# A nanobody at the helical surface of the CARD9 CARD domain

A tyrosine sits at the heart of this site on the CARD domain of human caspase recruitment domain-containing protein 9 (CARD9), within reach of all three binding loops of the starting nanobody. All structures and binding outcomes described here are computed, and none is measured by experiment.

Target sequence: NDDECWSVLEGFRVTLTSVIDPSRITPYLRQCKVLNPDDEEQVLSDPNLVIRKRKVGVLLDILQRTGHKGYVAFLESLELYYPQLYKKVTGKE

Starting nanobody: QLQLVESGGGLVQAGGSMRLSCAASRNIRISTVGWHRQAPGKQRELVAKILSGFIDYADSVKGRFTISRDNTKNTVYLQMNSLKVEDTAVYYCAAYVFLEERRYWGQGTQVTVSS

Numbering is sequential along each chain and follows no antibody scheme. The tyrosine, target Y28, meets binder I30 in CDR1, L51 in CDR2 and F98 in CDR3. Nearby, binder R29 forms a salt bridge with target E79, and binder S52 hydrogen-bonds to target E76. Each candidate is made from, and compared with, the parent sequence, meaning the best design so far. All changes are in the binder.

## CDR1 and CDR3 around target E79 and L80

The first candidate, I30->L, scores far above the starting design and becomes the parent sequence. Leucine rests against the same target residues as isoleucine: Y28, E76, E79 and L80. Elsewhere, binder T32 gains a hydrogen bond to target Q31. Leucine branches farther from the backbone, so its shape may seat the loop better, although the contacts alone do not explain so large a difference.

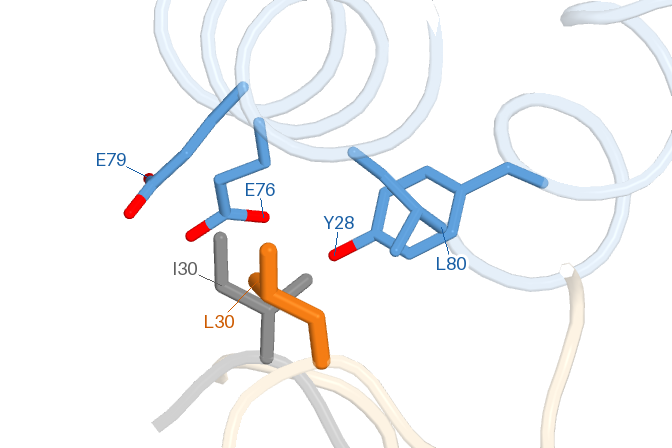
I30->L beside target Y28, E76, E79 and L80, with the old side chain in gray, the new one in orange and target residues in blue. Throughout, dashed lines are the polar contacts of just the one model drawn; the text goes by what most predictions agree on, which may be fewer bonds.

With R29->H and F98->L together, predicted binding is much weaker, and neither change is kept. The candidate cannot be placed reliably on the target. In the parent sequence, R29 pairs with target E79 while F98 covers target Y28, Q31 and L80. A shorter, mostly neutral histidine and a smaller leucine could undermine both areas, but their effects cannot be separated.

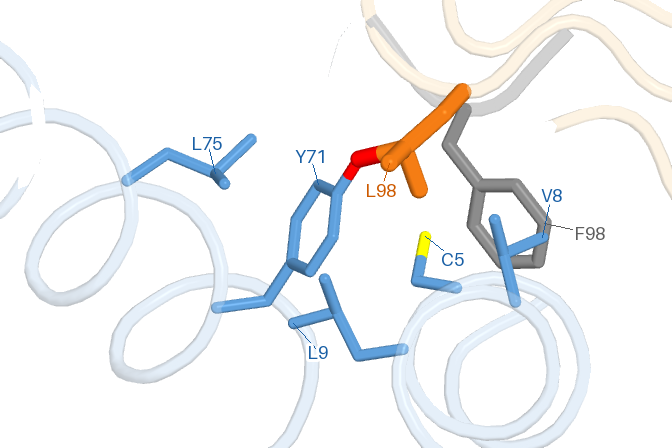
F98->L with the old binder laid onto the new pose, showing target C5, V8, L9, Y71 and L75.

L99->R in CDR3 is predicted to diminish binding, so leucine stays. Arginine still lies against target L80 and Y81 and adds a hydrogen bond to the L80 backbone, but it brings a positive charge close to target R24. Binder F98 gains a backbone hydrogen bond to target Y81 and loses its packing against L80. Repulsion and lost packing plausibly outweigh the new bonds.

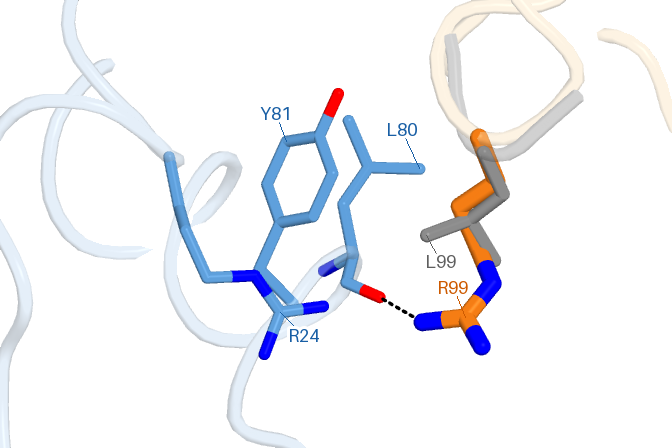
L99->R with target R24, L80 and Y81.

## CDR2 and its neighbors around target C32

D56->W leaves predicted affinity about level and is not carried forward. The aspartate forms a salt bridge with target K33, whereas tryptophan finds no lasting partner. This suggests that the bridge contributes little overall, as is common for charge pairs that compete with water.

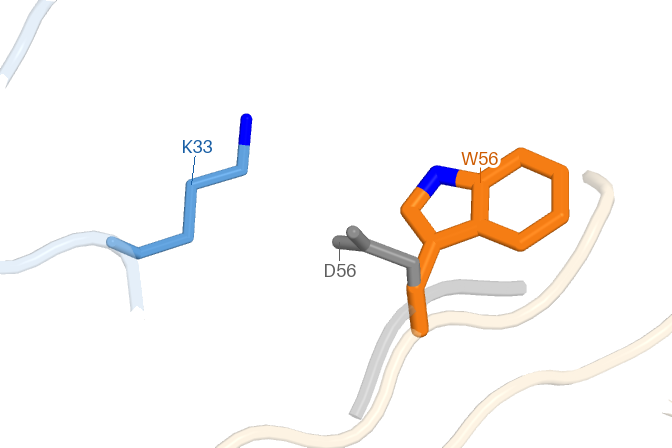
D56->W with target K33.

The candidate combining L51->I and F54->M scores below the parent sequence and is set aside. Isoleucine keeps target Y28 and C32 but gives up Q31, and methionine keeps target C32 and K33 but gives up K69. Binder S52 gains contact with target C32, while binder T32 loses its hydrogen bond to target Q31 and binder F98 leaves target L80. Packing appears thinner, though this candidate alone cannot show which change is responsible.

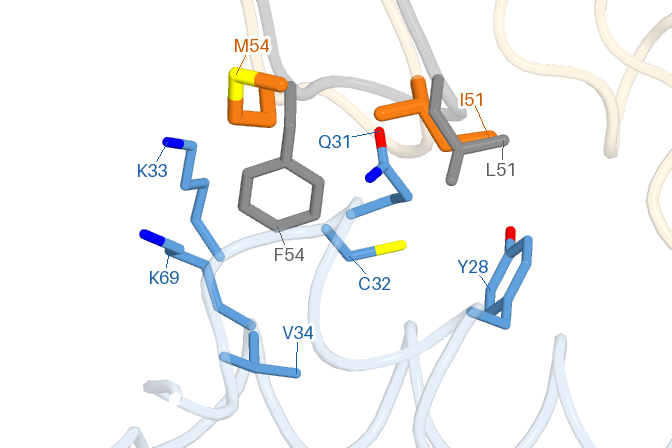
L51->I and F54->M with target Y28, Q31, C32, K33, V34 and K69.

Pairing R29->S with S52->A brings a large predicted loss, and the parent sequence stands. No dependable pose emerges. Serine lacks the charge for the salt bridge to target E79, and alanine lacks the hydroxyl that bonds to target E76. Removing both links to this acidic patch is a likely cause, with the share of each unknown.

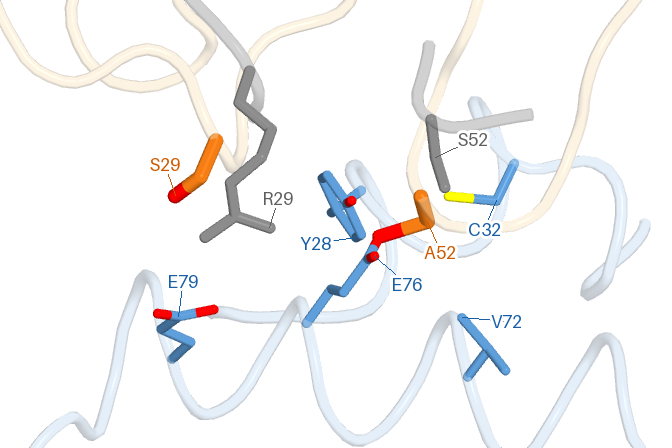
R29->S and S52->A with target Y28, C32, V72, E76 and E79.

For L51->M, predicted affinity falls sharply, and the change is dropped. Methionine touches target Y28, Q31 and C32, just as leucine does. Around it, binder S52 and F54 pick up target C32 and V34, respectively, while the bond from binder T32 to target Q31 and the contact of binder F98 with target L80 disappear. A longer, more flexible side chain may fit here only by shifting its neighbors.

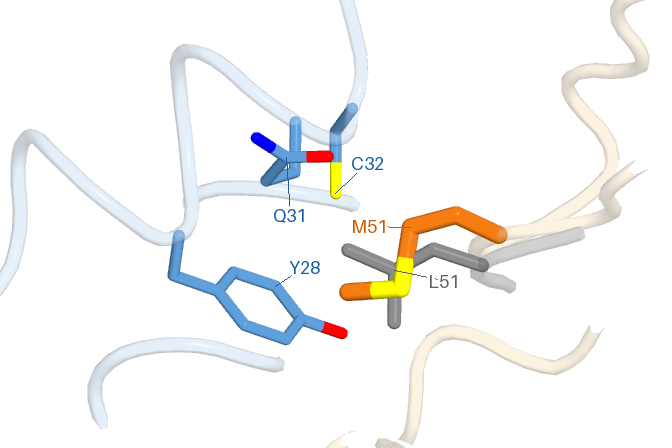
L51->M with target Y28, Q31 and C32.

L51->I on its own is predicted to boost binding, and this candidate becomes the parent sequence. Isoleucine retains target Y28 and C32, while target Q31 loses both its contact with this position and its hydrogen bond with binder T32. The contacts do not explain the gain, though a compact, beta-branched side chain may suit the space.

Two inferences follow. Loss of the T32 bond is unlikely by itself to explain the result for L51->M. Also, the earlier pairing of L51->I with F54->M differs from this candidate only at position 54, so F54->M accounts for the predicted loss in that setting.

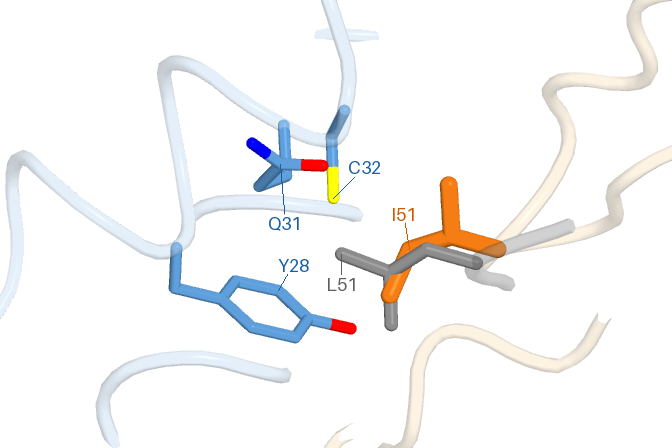
L51->I with target Y28, Q31 and C32.

## The nonpolar surface from target Y28 to Y81

When L30->V is combined with I51->D, the candidate scores far below the parent sequence and is discarded. Its position on the target is uncertain, so only the old contacts offer guidance: L30 lies against target E76, E79 and L80, and I51 against target Y28 and C32. Valine has less reach, and burying aspartate against a nonpolar surface is usually costly. Either or both could be responsible.

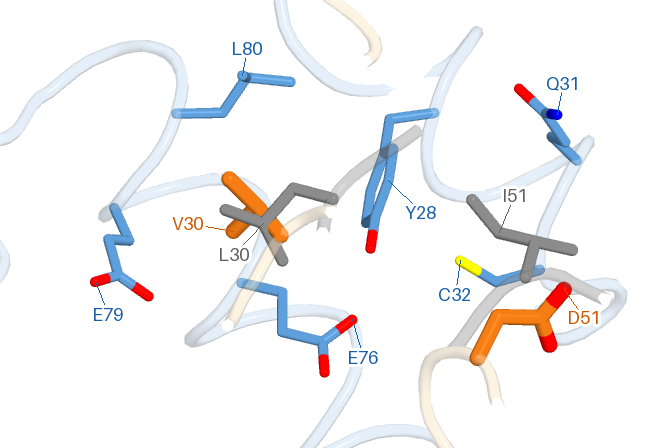
L30->V and I51->D with target Y28, Q31, C32, E76, E79 and L80.

T32->L with L99->I makes no clear difference to predicted binding, and the parent sequence is retained. Binder position 32 only grazes target Q31 with either side chain. Isoleucine at 99 keeps target Y81 but loses L80, while binder I51 gains target Q31 and binder F54 gains target C32 and V34. These shifts may offset one another.

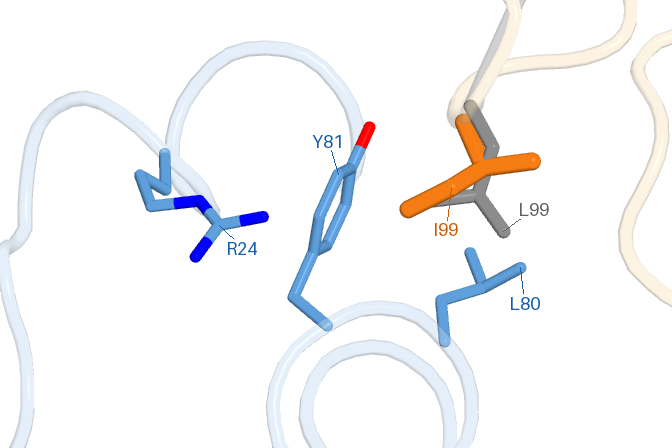
L99->I with target R24, L80 and Y81.

## The rim near target V72, K69 and P27

G53->Q together with F54->M gives a slight predicted gain, and both enter the parent sequence. Glycine has no stable contact, whereas glutamine reaches target V72. Methionine touches target C32 as well as K33, where phenylalanine in this background touches only K33, and binder I51 regains target Q31. This candidate differs from the lower-scoring combination of L51->I and F54->M only by G53->Q. The credit therefore goes to glutamine, probably for extending the interface to V72.

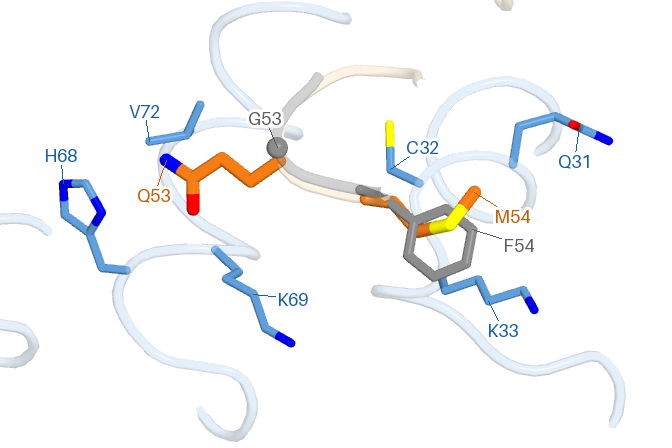
G53->Q and F54->M with target Q31, C32, K33, H68, K69 and V72.

M54->E scores about the same as the parent sequence, so methionine remains. Glutamate preserves the contacts with target C32 and K33 and adds packing and a salt bridge with target K69. Its charge suits the nearby lysines, but the cost of stripping water from the charged groups may cancel the attraction.

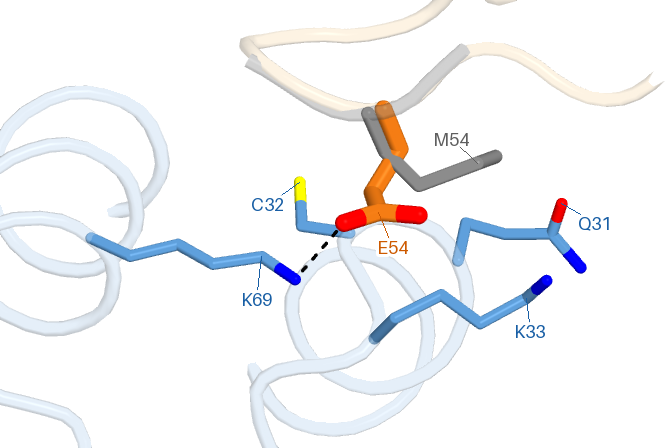
M54->E with target Q31, C32, K33 and K69.

After F98->W, predicted affinity is essentially unchanged, and phenylalanine is kept. The larger ring holds on to target Y28 and Q31 and extends to P27 and L80, and binder K49 gains a hydrogen bond to target Q31. There appears to be room for a bigger aromatic group, although the added contact brings no evident benefit.

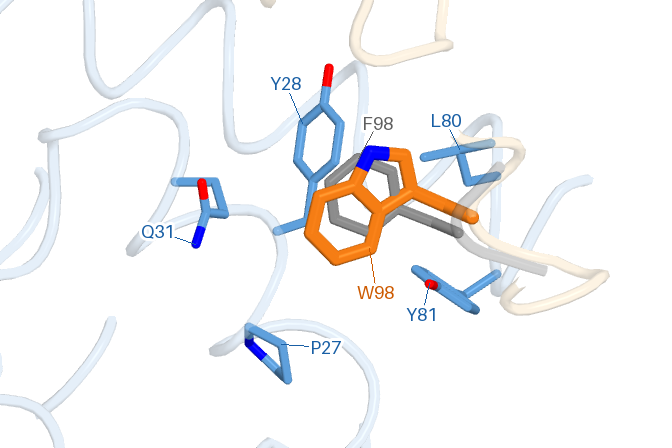
F98->W with target P27, Y28, Q31, L80 and Y81.

## CDR1 and CDR2 on either side of target Y28

With R29->W and L30->K, predicted affinity falls steeply, and both changes are rejected. Tryptophan gives up the salt bridge to target E79 and makes no consistent contact in its place. Lysine forms its own bridge to E79 and lies along target Y28, E76 and L80. Supplying the positive charge from the adjacent position is thus insufficient here, perhaps because it puts a charged group where leucine fits well. Neither change is isolated.

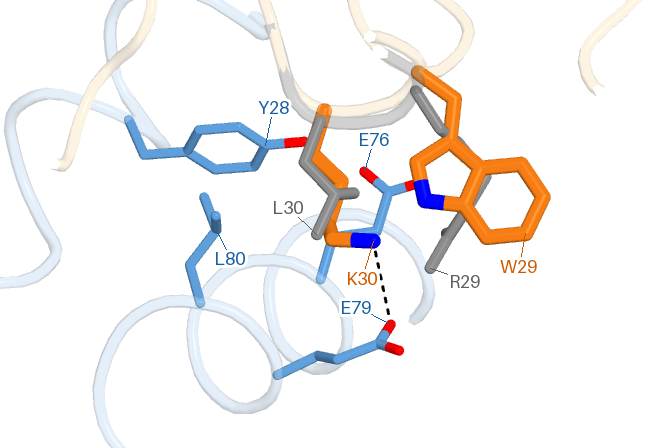
R29->W and L30->K with target Y28, E76, E79 and L80.

M54->R makes predicted binding far weaker and is not adopted. The nanobody is modelled in a different pose, in which position 54 leaves target C32 and K33 and merely brushes target E4. Repulsion from target K33 and K69 may disfavor the original arrangement, which would fit with phenylalanine, methionine and glutamate all being accommodated there.

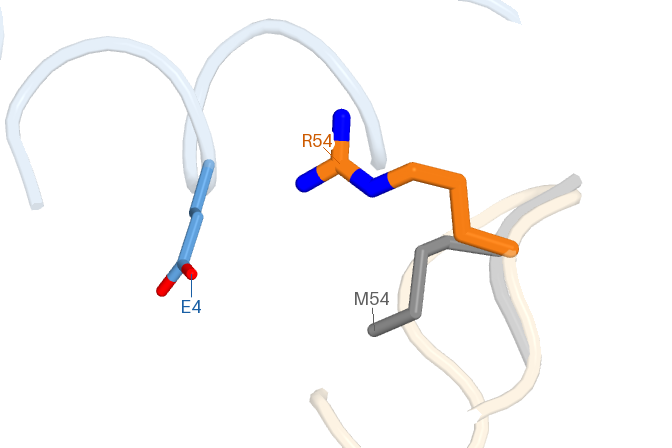
M54->R with the old binder laid onto the new pose, showing target E4.

The L30->F candidate scores below the parent sequence, which keeps its leucine. Phenylalanine maintains the contacts with target E76, E79 and L80 and adds Y28, so no missing contact explains the result. Taken with the starting isoleucine, this suggests that shape matters at position 30 beyond simple hydrophobicity.

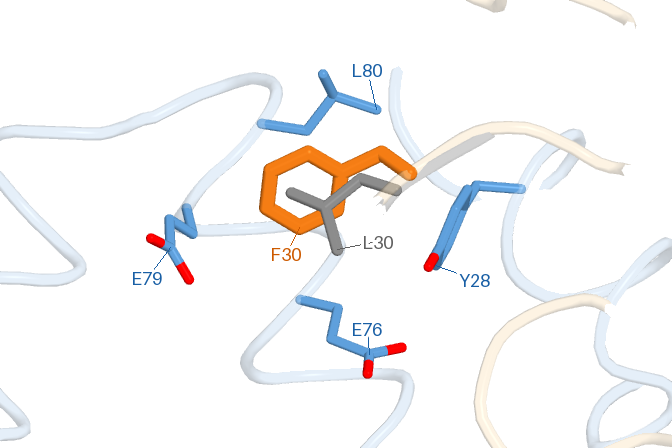
L30->F with target Y28, E76, E79 and L80.

I51->F produces a large predicted loss, and isoleucine stays. The ring meets the same target residues, Y28, Q31 and C32, but the adjacent contacts shift. Binder S52 loses target C32, while binder Q53 settles against target K69 and hydrogen-bonds to its backbone. As with methionine, a side chain of greater reach probably displaces CDR2 from its preferred seat.

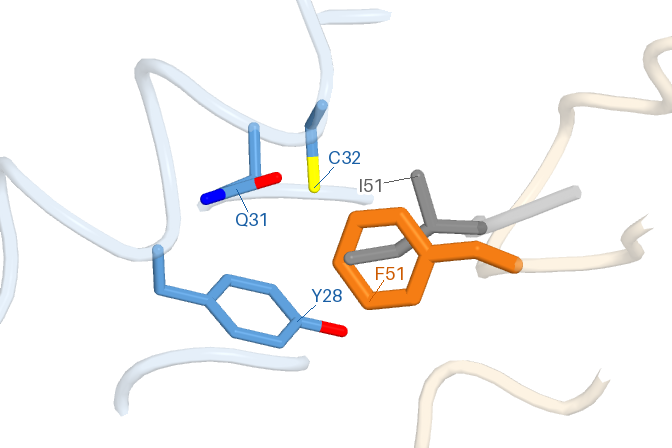
I51->F with target Y28, Q31 and C32.

S52->Y is predicted to diminish binding greatly, so serine is retained. Serine fits against target C32 and hydrogen-bonds to target E76. With tyrosine, the nanobody takes another pose, and the ring lies against target E10 and G11. Tyrosine also carries a hydroxyl, but it is probably too bulky to present that group in the same space.

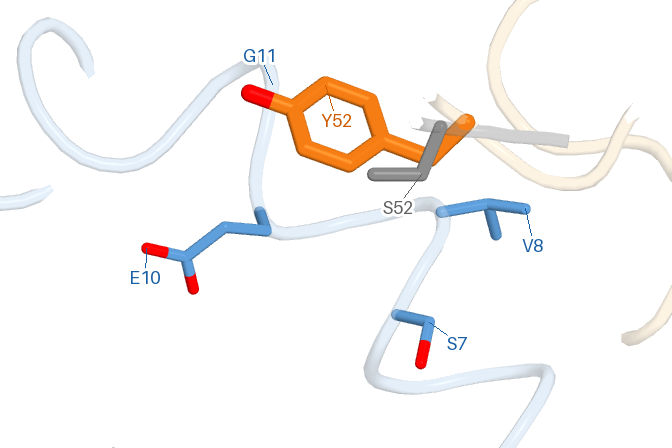
S52->Y with the old binder laid onto the new pose, showing target S7, V8, E10 and G11.

## The interface as a whole

The best design carries I30->L, L51->I, G53->Q and F54->M. Its predicted binding is far stronger than that of the starting nanobody, and its interface is modelled with confidence.

Final sequence: QLQLVESGGGLVQAGGSMRLSCAASRNIRLSTVGWHRQAPGKQRELVAKIISQMIDYADSVKGRFTISRDNTKNTVYLQMNSLKVEDTAVYYCAAYVFLEERRYWGQGTQVTVSS

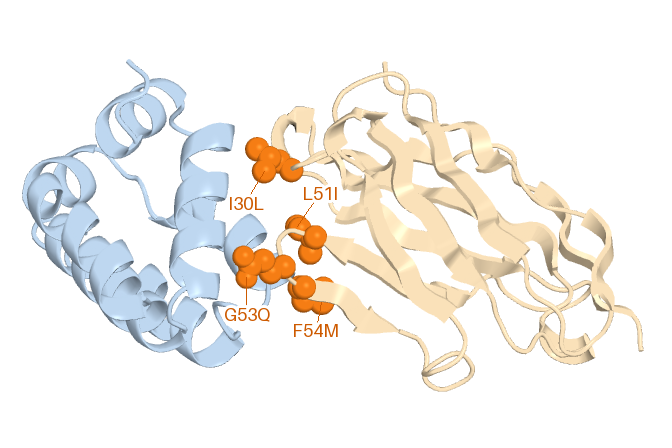
The whole final complex, with the target in pale blue, the binder in pale orange and the side chains that differ from the start as orange spheres.

The predictions favor closely fitted aliphatic side chains at the center of the binder's surface: leucine at 30 against target E76, E79 and L80, and isoleucine at 51 against target Y28, Q31 and C32. Beside them, they favor a small hydrogen-bonding serine at 52 for target E76 and arginine at 29 for target E79, although the evidence for arginine comes only from paired changes.

Farther out, glutamine at 53 usefully reaches target V72, either phenylalanine or tryptophan at 98 covers target Y28 and Q31, and a nonpolar residue at 99 suits target L80 and Y81. Binder position 54 accepts a nonpolar or acidic side chain, while salt bridges to target K33 and K69 show little predicted value.

The predictions argue against longer or aromatic side chains at binder position 51, an aromatic ring at 30 or 52, and positive charge at 54 or 99, where the target already presents lysines or an arginine. Across this surface, they favor matching shape and compatible charge over simply adding contacts.